The starting design is a nanobody that rests all three of its CDR loops against a mostly helical face of an ester cyclase from the Terrabacteria group (possibly one domain of it).

Target: MSTEENKDLVQRYIATWNSGDLEGMAEFWSPDMVHHTRMGSHGFESVLTIVSDFMRAFPDLRFTIEDILADGDRVATRMTATGTHTGSYMGKEATGNKVSCSVFGVARVQDGKLVEHWGVTDELHLMEQVGLVPEEYLAAMA

Starting nanobody: DVQLQASGGGSVQAGGSLRLSCVASQNGILRILSGWYRQVPGSQRERVALIILRSPYYAGSVEGRFTISRDNAKNSIYLQMNNLKPEDSAVYYCRAFYFDEYWGQGTQVTVSS

Computed backbone of the complex, before any changes:
């Protein structure tokens, strides 16, 4: 697929995420996909769990693409994720707080599917907004 | 509540066949990720076969002998088990993931030599 087709695929995937359609999102994933985070490598099942946990905690979760770049079979995105904390997140009961954080990722595309992804969510910023960061760390941050 | 109900277990001699069924109480539950696990007392549950979207995956010990399938109209998945061996004896559990994890209560398979 061309770089423009690969960018279009990722844009359609994010739009599907923004609609809350879990089955539709999963259709973009290769069953053999590998997703890389600070916690290591995750297969399809682990990714499904991760996505489901976020959608449960933030049912109105929405990604806005700020930048999208493609080269070869790779697509890089810089996004802003927004939502409202209305479900349990990392053991924290719903606060009702609105949240916003940066999300960066690189996706590798093969045969019209997402086959590999490297993702970084600004989790510290997200945790701050739902009250999961101890006060001494908040005071020490620049 | 979503429930998964597994059935079709029983006793069979080595070399025999059984077909397990698992029905979901609600539509769509089986469509993303669903399949079969098995457990002998004192051991962890082990993966036997999964359907991820439309692609089947099998444990090496059962590949070529077991076939997983899904019938969306009947809200069911099946495990056809051929050429059964005594080491296939276990309680078989169906599993599905759709926003949450769901497990059936299990069905006993006993293969005698």
């Amino acid at each position: 697929m061309s770089t423009e087709e690969n960018k279009d695929l990722v844009q359609r995937y994010i739009a599907t995420w923004n609609s809350g359609d879990l089955e539709g999102m999963a259709e973009f994933w290769s069953p053999d996909m590998v997703h890389h985070t600070r916690m290591g490598s995750h297969g399809f099942e682990s990714v499904l769990t991760i996505v489901s946990d976020f959608m449960r905690a933030f049912p109105d979760l929405r990604f806005t693409i700020e930048d999208i770049l493609a080269d070869g079979d790779r697509v890089a995105t810089r996004m802003t994720a927004t939502g409202t904390h209305t479900g349990s997140y990392m053991g924290k009961e719903a606060t009702g707080n609105k949240v916003s954080c940066s999300v960066f990722g690189v996706a590798r595309v093969q045969d019209g599917k997402l086959v590999e992804h490297w993702g970084v969510t600004d989790e510290l910023h997200l945790m701050e907004q739902v009250g999961l960061v101890p006060e001494e760390y908040l005071a020490a941050m620049a | 509540d979503v429930q998964l109900q597994a059935s079709g277990g029983g006793s069979v001699q080595a070399g025999g066949s059984l077909r397990l069924s698992c029905v979901a109480s609600q539509n769509g539950i089986l469509r993303i990720l669903s399949g079969w696990y098995r457990q002998v007392p004192g051991s962890q549950r082990e993966r036997v076969a999964l359907i991820i979207l439309r692609s089947p995956y099998y444990a090496g010990s059962v590949e070529g002998r077991f076939t997983i399938s899904r019938d969306n109209a009947k809200n069911s998945i099946y495990l056809q088990m051929n050429n059964l061996k005594p080491e296939d004896s276990a309680v078989y559990y169906c599993r599905a993931f759709y926003f949450d994890e769901y497990w059936g209560q299990g069905t006993q398979v006993t293969v005698s030599s």

Numbering runs sequentially along each chain, not by an antibody scheme. The binder's Ile32, Leu33, Ile52, Leu53, Phe97 and Phe99 cover a patch that includes the target's Leu22, Phe44 and Leu48, with salt bridges around it. Structures and changes in binding are all computed here, never measured.

Swapped residues always belong to the binder, and the partners they touch to the target. Each mutant is built on and compared with the running best, initially the starting design.

## Mutant 1

What follows from Arg31→Gly and Asp100→Ser, which replace salt-bridge partners of the target's Glu23 and Arg56, respectively?

Prediction: The mutant comes out far behind, with no reliable pose. Losing both charge pairs may be responsible.

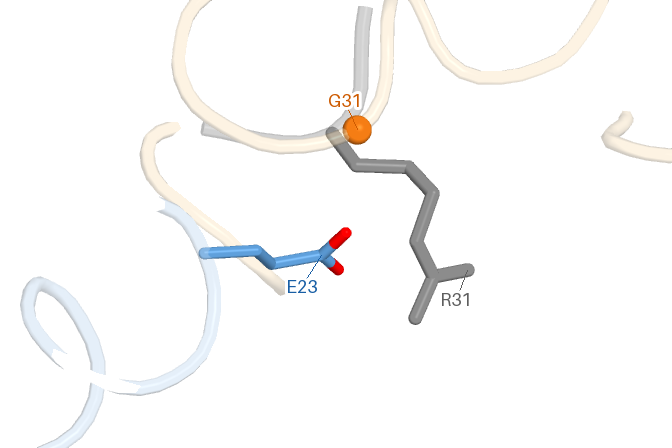
Arg31→Gly beside Glu23, with the old side chain gray, the new orange and target residues blue. Each close-up shows one of several predicted models, with close polar atoms joined by dashes; the description keeps to bonds found in a majority of the models.

## Mutant 2

In CDR2, Arg54 pairs with the target's Glu27 near Lys113, while Ser55 grazes Pro31. How do Arg54→Gly and Ser55→Thr fare?

Prediction: Predicted binding is much weaker, and the placement is uncertain. The Glu27 bridge may matter more than any repulsion from Lys113.

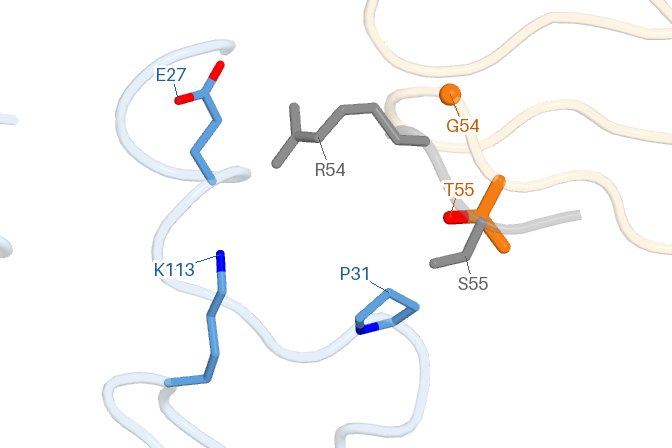
Arg54→Gly and Ser55→Thr with Glu27, Pro31 and Lys113.

## Mutant 3

Ile52 and Tyr57 both lean on the target's Pro31, and Ile52 also meets Phe44. What about Ile52→Thr with Tyr57→Gln?

Prediction: The modelled interaction gets far weaker and its geometry doubtful. Smaller, polar side chains probably cover this nonpolar spot poorly.

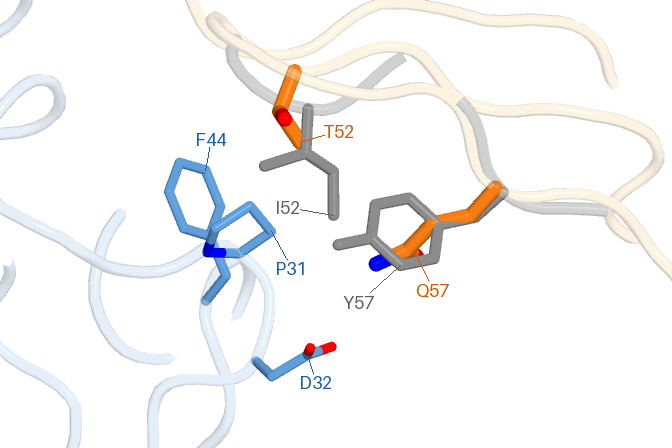
Ile52→Thr and Tyr57→Gln with Pro31, Asp32 and Phe44.

## Mutant 4

Leu53 lies against the target's Ala26, Glu27 and Phe44, beside Ile52's contacts with Pro31 and Phe44. What do Ile52→Gly and Leu53→Ile do?

Prediction: This mutant falls far behind, without a dependable pose. Glycine could leave a hollow over Phe44, though either swap may contribute.

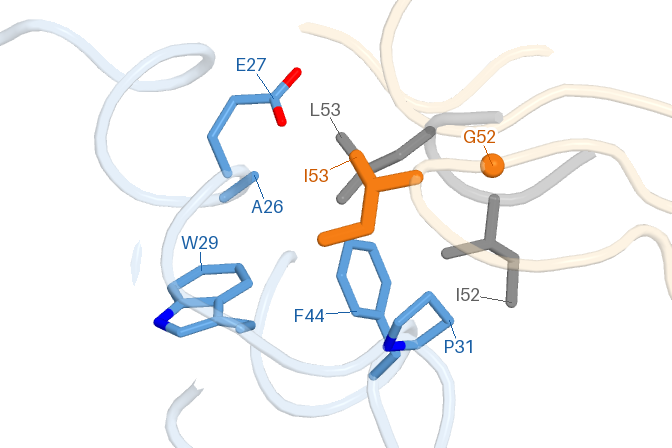
Ile52→Gly and Leu53→Ile, overlaid on the earlier pose, with Ala26, Pro31 and Phe44.

## Mutant 5

In CDR3, Phe99 touches the target's Leu22 and Met55 and makes a backbone hydrogen bond to Arg56. What if Phe99→Thr accompanies Leu53→Ile, over Ala26 and Phe44?

Prediction: A much weaker binder is expected, with no clear docking position. Threonine may be too short and polar, and isoleucine's early branch may fit badly.

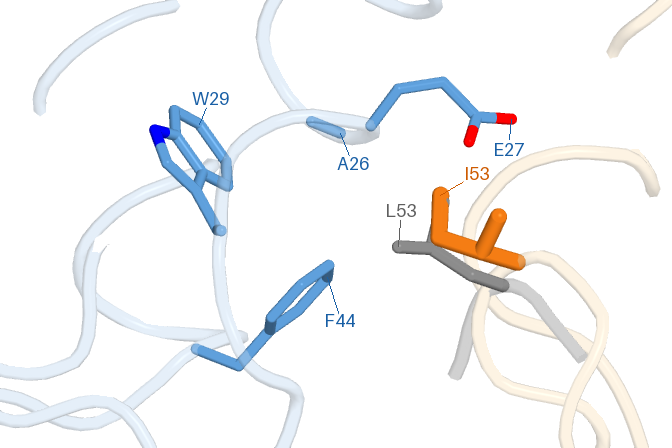
Leu53→Ile with Ala26, Glu27 and Phe44.

## Mutant 6

At the same two sites, facing the target's Phe44 and Met55, how do Leu53→Tyr and Phe99→Gln compare?

Prediction: Modelled binding is far weaker, and no trustworthy pose emerges. Tyrosine could crowd its site, while glutamine brings an amide to a greasy one.

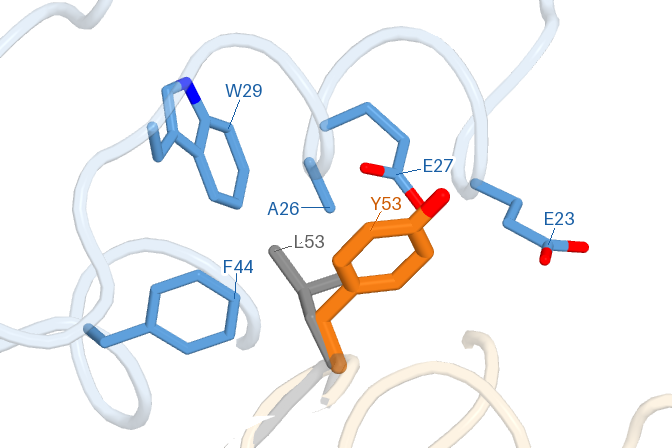
Leu53→Tyr, overlaid on the earlier pose, with Ala26, Glu27 and Phe44.

## Mutant 7

In CDR1, Arg31 pairs with the target's Glu23, and Ile32 nestles among Leu22, Glu23, Phe44 and Leu48. What comes of Arg31→Tyr and Ile32→Lys?

Prediction: The pair comes out far behind, its pose unresolved. A charge amid nonpolar residues and a lost salt bridge are both plausible costs.

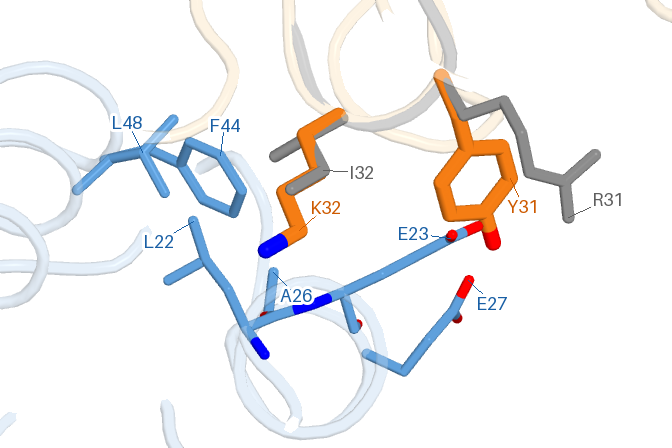
Arg31→Tyr and Ile32→Lys, overlaid on the earlier pose, with Leu22, Glu23, Phe44 and Leu48.

## Mutant 8

Arg31 meets the target's Glu23, and Leu53 its Ala26, Glu27 and Phe44. What happens with Arg31→Trp and Leu53→Val?

Prediction: Predicted binding is much weaker, with no credible placement. Tryptophan may be too bulky, or valine too short.

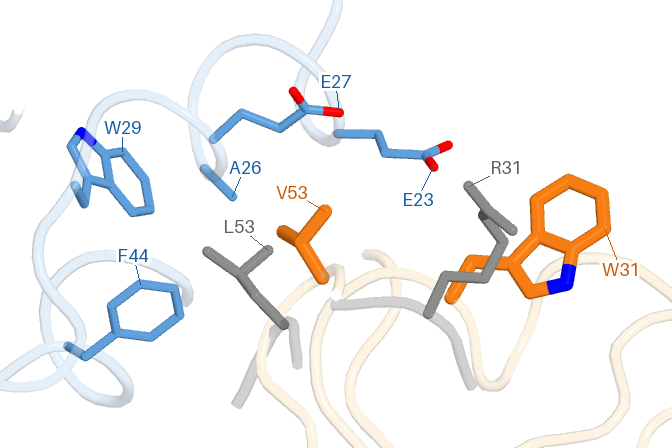
Arg31→Trp and Leu53→Val with Glu23, Ala26 and Phe44.

## Mutant 9

With Leu53 on the target's Ala26, Glu27 and Phe44, and Tyr57 on Pro31, where do Leu53→Met and Tyr57→Arg lead?

Prediction: The mutant comes out ahead and becomes the running best. Met53 keeps leucine's partners, while Arg57 trades Pro31 for a salt bridge with the target's Asp32. That bridge may explain the gain, though neither swap is tested alone.

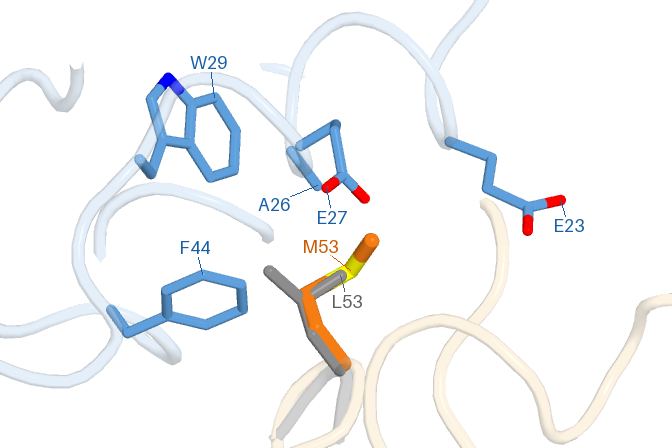
Leu53→Met with Ala26, Glu27 and Phe44.

## Mutant 10

Ile52 and Ser55 both contact the target's Pro31, with Ile52 also on Phe44. What is the effect of Ile52→Phe and Ser55→Ala?

Prediction: The modelled interaction gets weaker. Ala55 stays on Pro31, and Phe52 additionally reaches Ala26, Trp29 and Leu48. However, the binder's Ile32 and Met53 lose Phe44, suggesting that the ring displaces its neighbors.

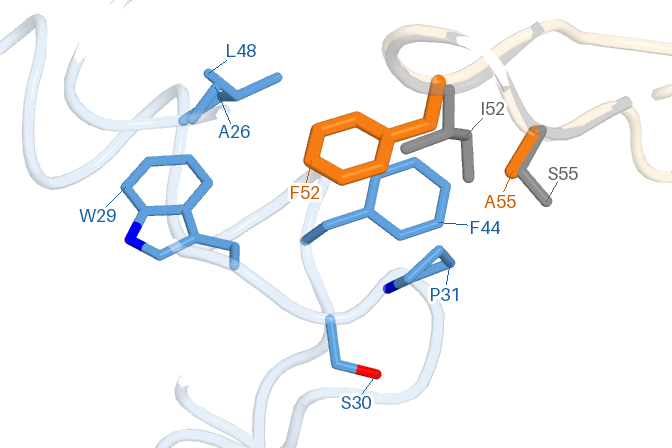
Ile52→Phe and Ser55→Ala with Trp29, Pro31, Phe44 and Leu48.

## Mutant 11

Ile32 touches the target's Leu22, Glu23, Phe44 and Leu48, and Arg57 bridges to Asp32. How do Ile32→Leu and Arg57→Lys perform?

Prediction: Predicted binding is far weaker. Lys57 keeps the bridge, but Leu32 misses Phe44, and the binder's Arg31 no longer nestles against Glu23. Side-chain shape seems to matter even when chemistry is conserved.

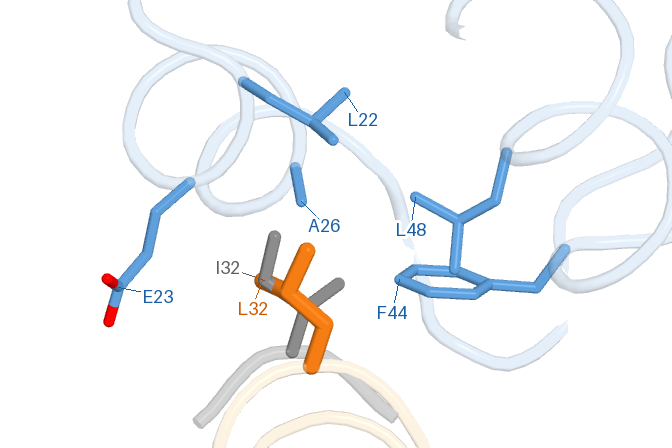
Ile32→Leu with Leu22, Glu23, Phe44 and Leu48.

## Mutant 12

Phe97 lies on the target's Leu48, Thr49 and Ser52, and Phe99 on Leu22 and Met55. What do Phe97→Tyr and Phe99→Leu bring?

Prediction: A stronger binder is expected, and it takes over as the running best. Both positions keep their partners, including the backbone hydrogen bond to Arg56, and the binder's Ile32 gains Ala26. Leucine may let the loops settle closer, and tyrosine may suit its partly polar surroundings.

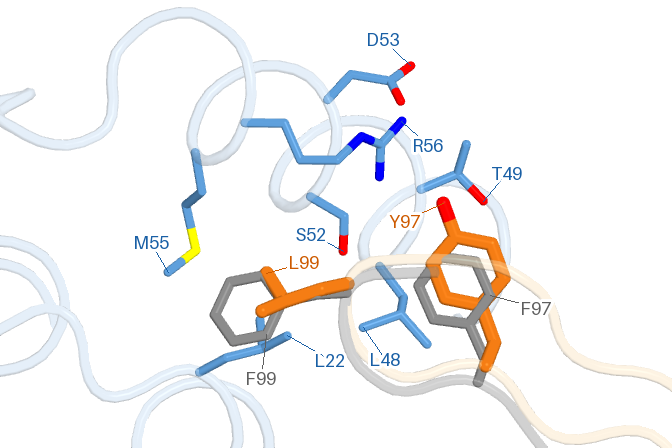
Phe97→Tyr and Phe99→Leu with Leu22, Thr49, Ser52 and Met55.

## Mutant 13

Tyr98 rests on the target's Leu22, and Ile32's partners now include both Ala26 and Phe44. What results from Ile32→Leu with Tyr98→Arg?

Prediction: The mutant comes out behind. Arg98 bridges to Glu23 and the binder's Asp100 regains a bridge to Arg56, but Leu32 loses Ala26 and Phe44, and Leu99 leaves Met55. The charge pairs apparently cannot repay the lost packing.

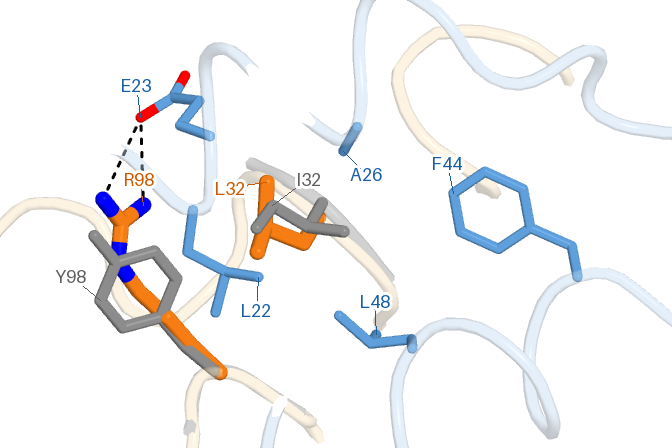
Ile32→Leu and Tyr98→Arg with Leu22, Glu23, Ala26 and Phe44.

## Mutant 14

What if Ile32→Leu, over the target's Ala26 and Phe44, comes with Arg57→Ser, opposite Asp32?

Prediction: The modelled interaction gets much weaker. Leu32 again misses Ala26 and Phe44, and Ser57 makes no lasting contact. The two losses probably add up.

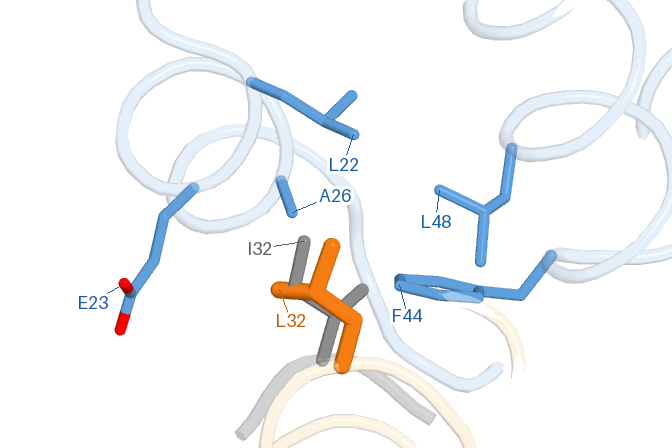
Ile32→Leu with Leu22, Ala26, Phe44 and Leu48.

## Mutant 15

Arg57 pairs with the target's Asp32, and Arg95 in CDR3 with Glu45. How do Arg57→Ile and Arg95→Tyr turn out?

Prediction: Predicted binding is weaker. Neither new residue holds on to the target, so the two missing salt bridges are the likely cause.

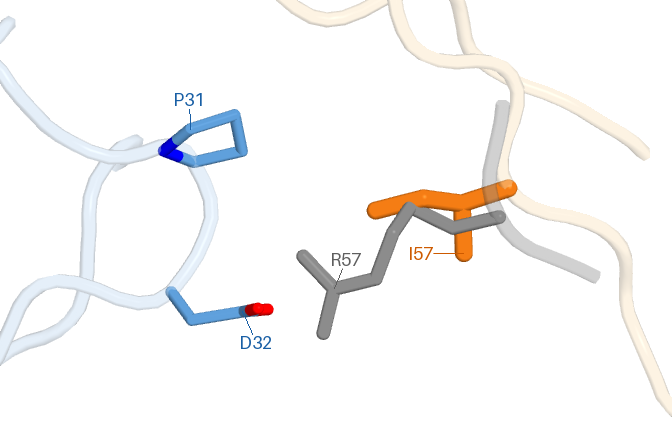
Arg57→Ile with Pro31 and Asp32.

## Mutant 16

Arg31 and Arg54 bridge to the target's Glu23 and Glu27, respectively. What follows from Arg31→Ile and Arg54→Tyr?

Prediction: The mutant drops far behind, with no convincing pose. Leaving both glutamates without their partners may be the reason.

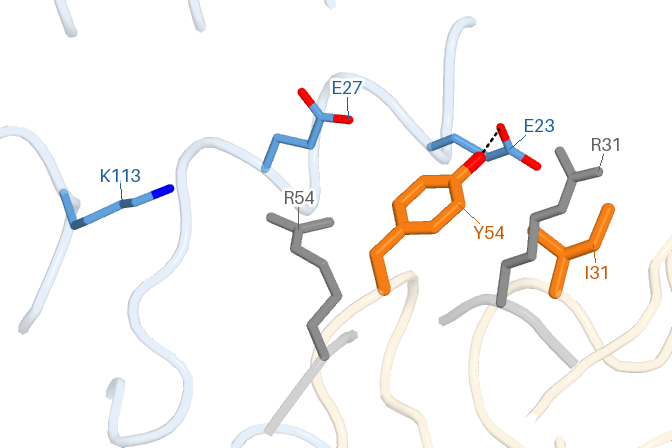
Arg31→Ile and Arg54→Tyr with Glu23, Glu27 and Lys113.

## Mutant 17

Arg31 pairs with the target's Glu23, while Leu50 in CDR2 has no lasting contact. What do Arg31→His and Leu50→Glu do?

Prediction: The modelled interaction gets stronger, making this the running best. His31 lies against Glu23 and hydrogen-bonds to it, so a salt bridge seems dispensable here. Glu50 sits near the like-charged target Glu45, and the contacts do not explain the gain.

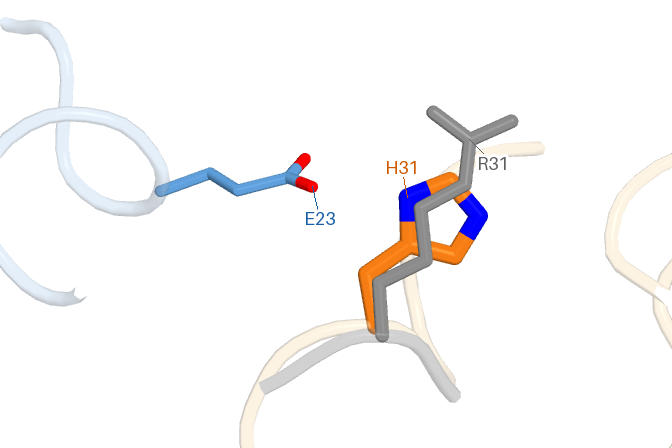
Arg31→His beside Glu23.

## What the target wants

Mutant 17 is the overall best, with a confidently modelled interface and far stronger predicted binding than the start. It carries Arg31→His, Leu50→Glu, Leu53→Met, Tyr57→Arg, Phe97→Tyr and Phe99→Leu.

Final nanobody: DVQLQASGGGSVQAGGSLRLSCVASQNGILHILSGWYRQVPGSQRERVAEIIMRSPRYAGSVEGRFTISRDNAKNSIYLQMNNLKPEDSAVYYCRAYYLDEYWGQGTQVTVSS

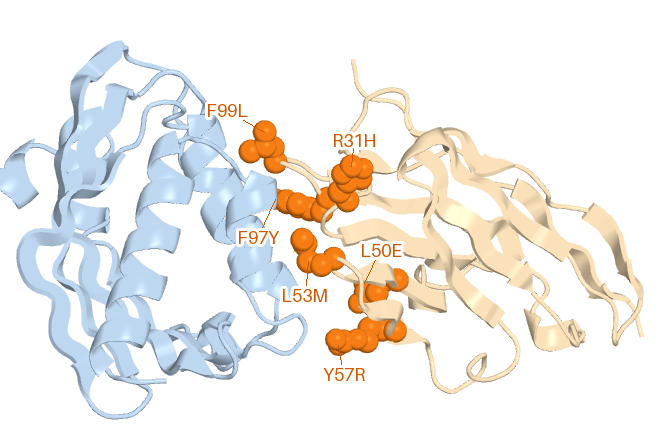
The final complex, with the target pale blue, the binder pale orange and side chains that differ from the start as orange spheres.

The predictions favor a closely fitted nonpolar center. On the binder, that means isoleucine at 32 and 52 and flexible methionine at 53 around the target's Phe44, an aromatic ring at 97 over Leu48, and leucine at 99 against Leu22 and Met55. At the rim, they favor arginines at 54, 57 and 95 facing the target's Glu27, Asp32 and Glu45, and histidine at 31 hydrogen-bonding to Glu23.

They disfavor leucine or lysine at 32, shrinking or enlarging 52, isoleucine, valine or tyrosine at 53, polar residues at 99, and removing those rim arginines. Because every swap comes paired with another, these preferences remain inferences.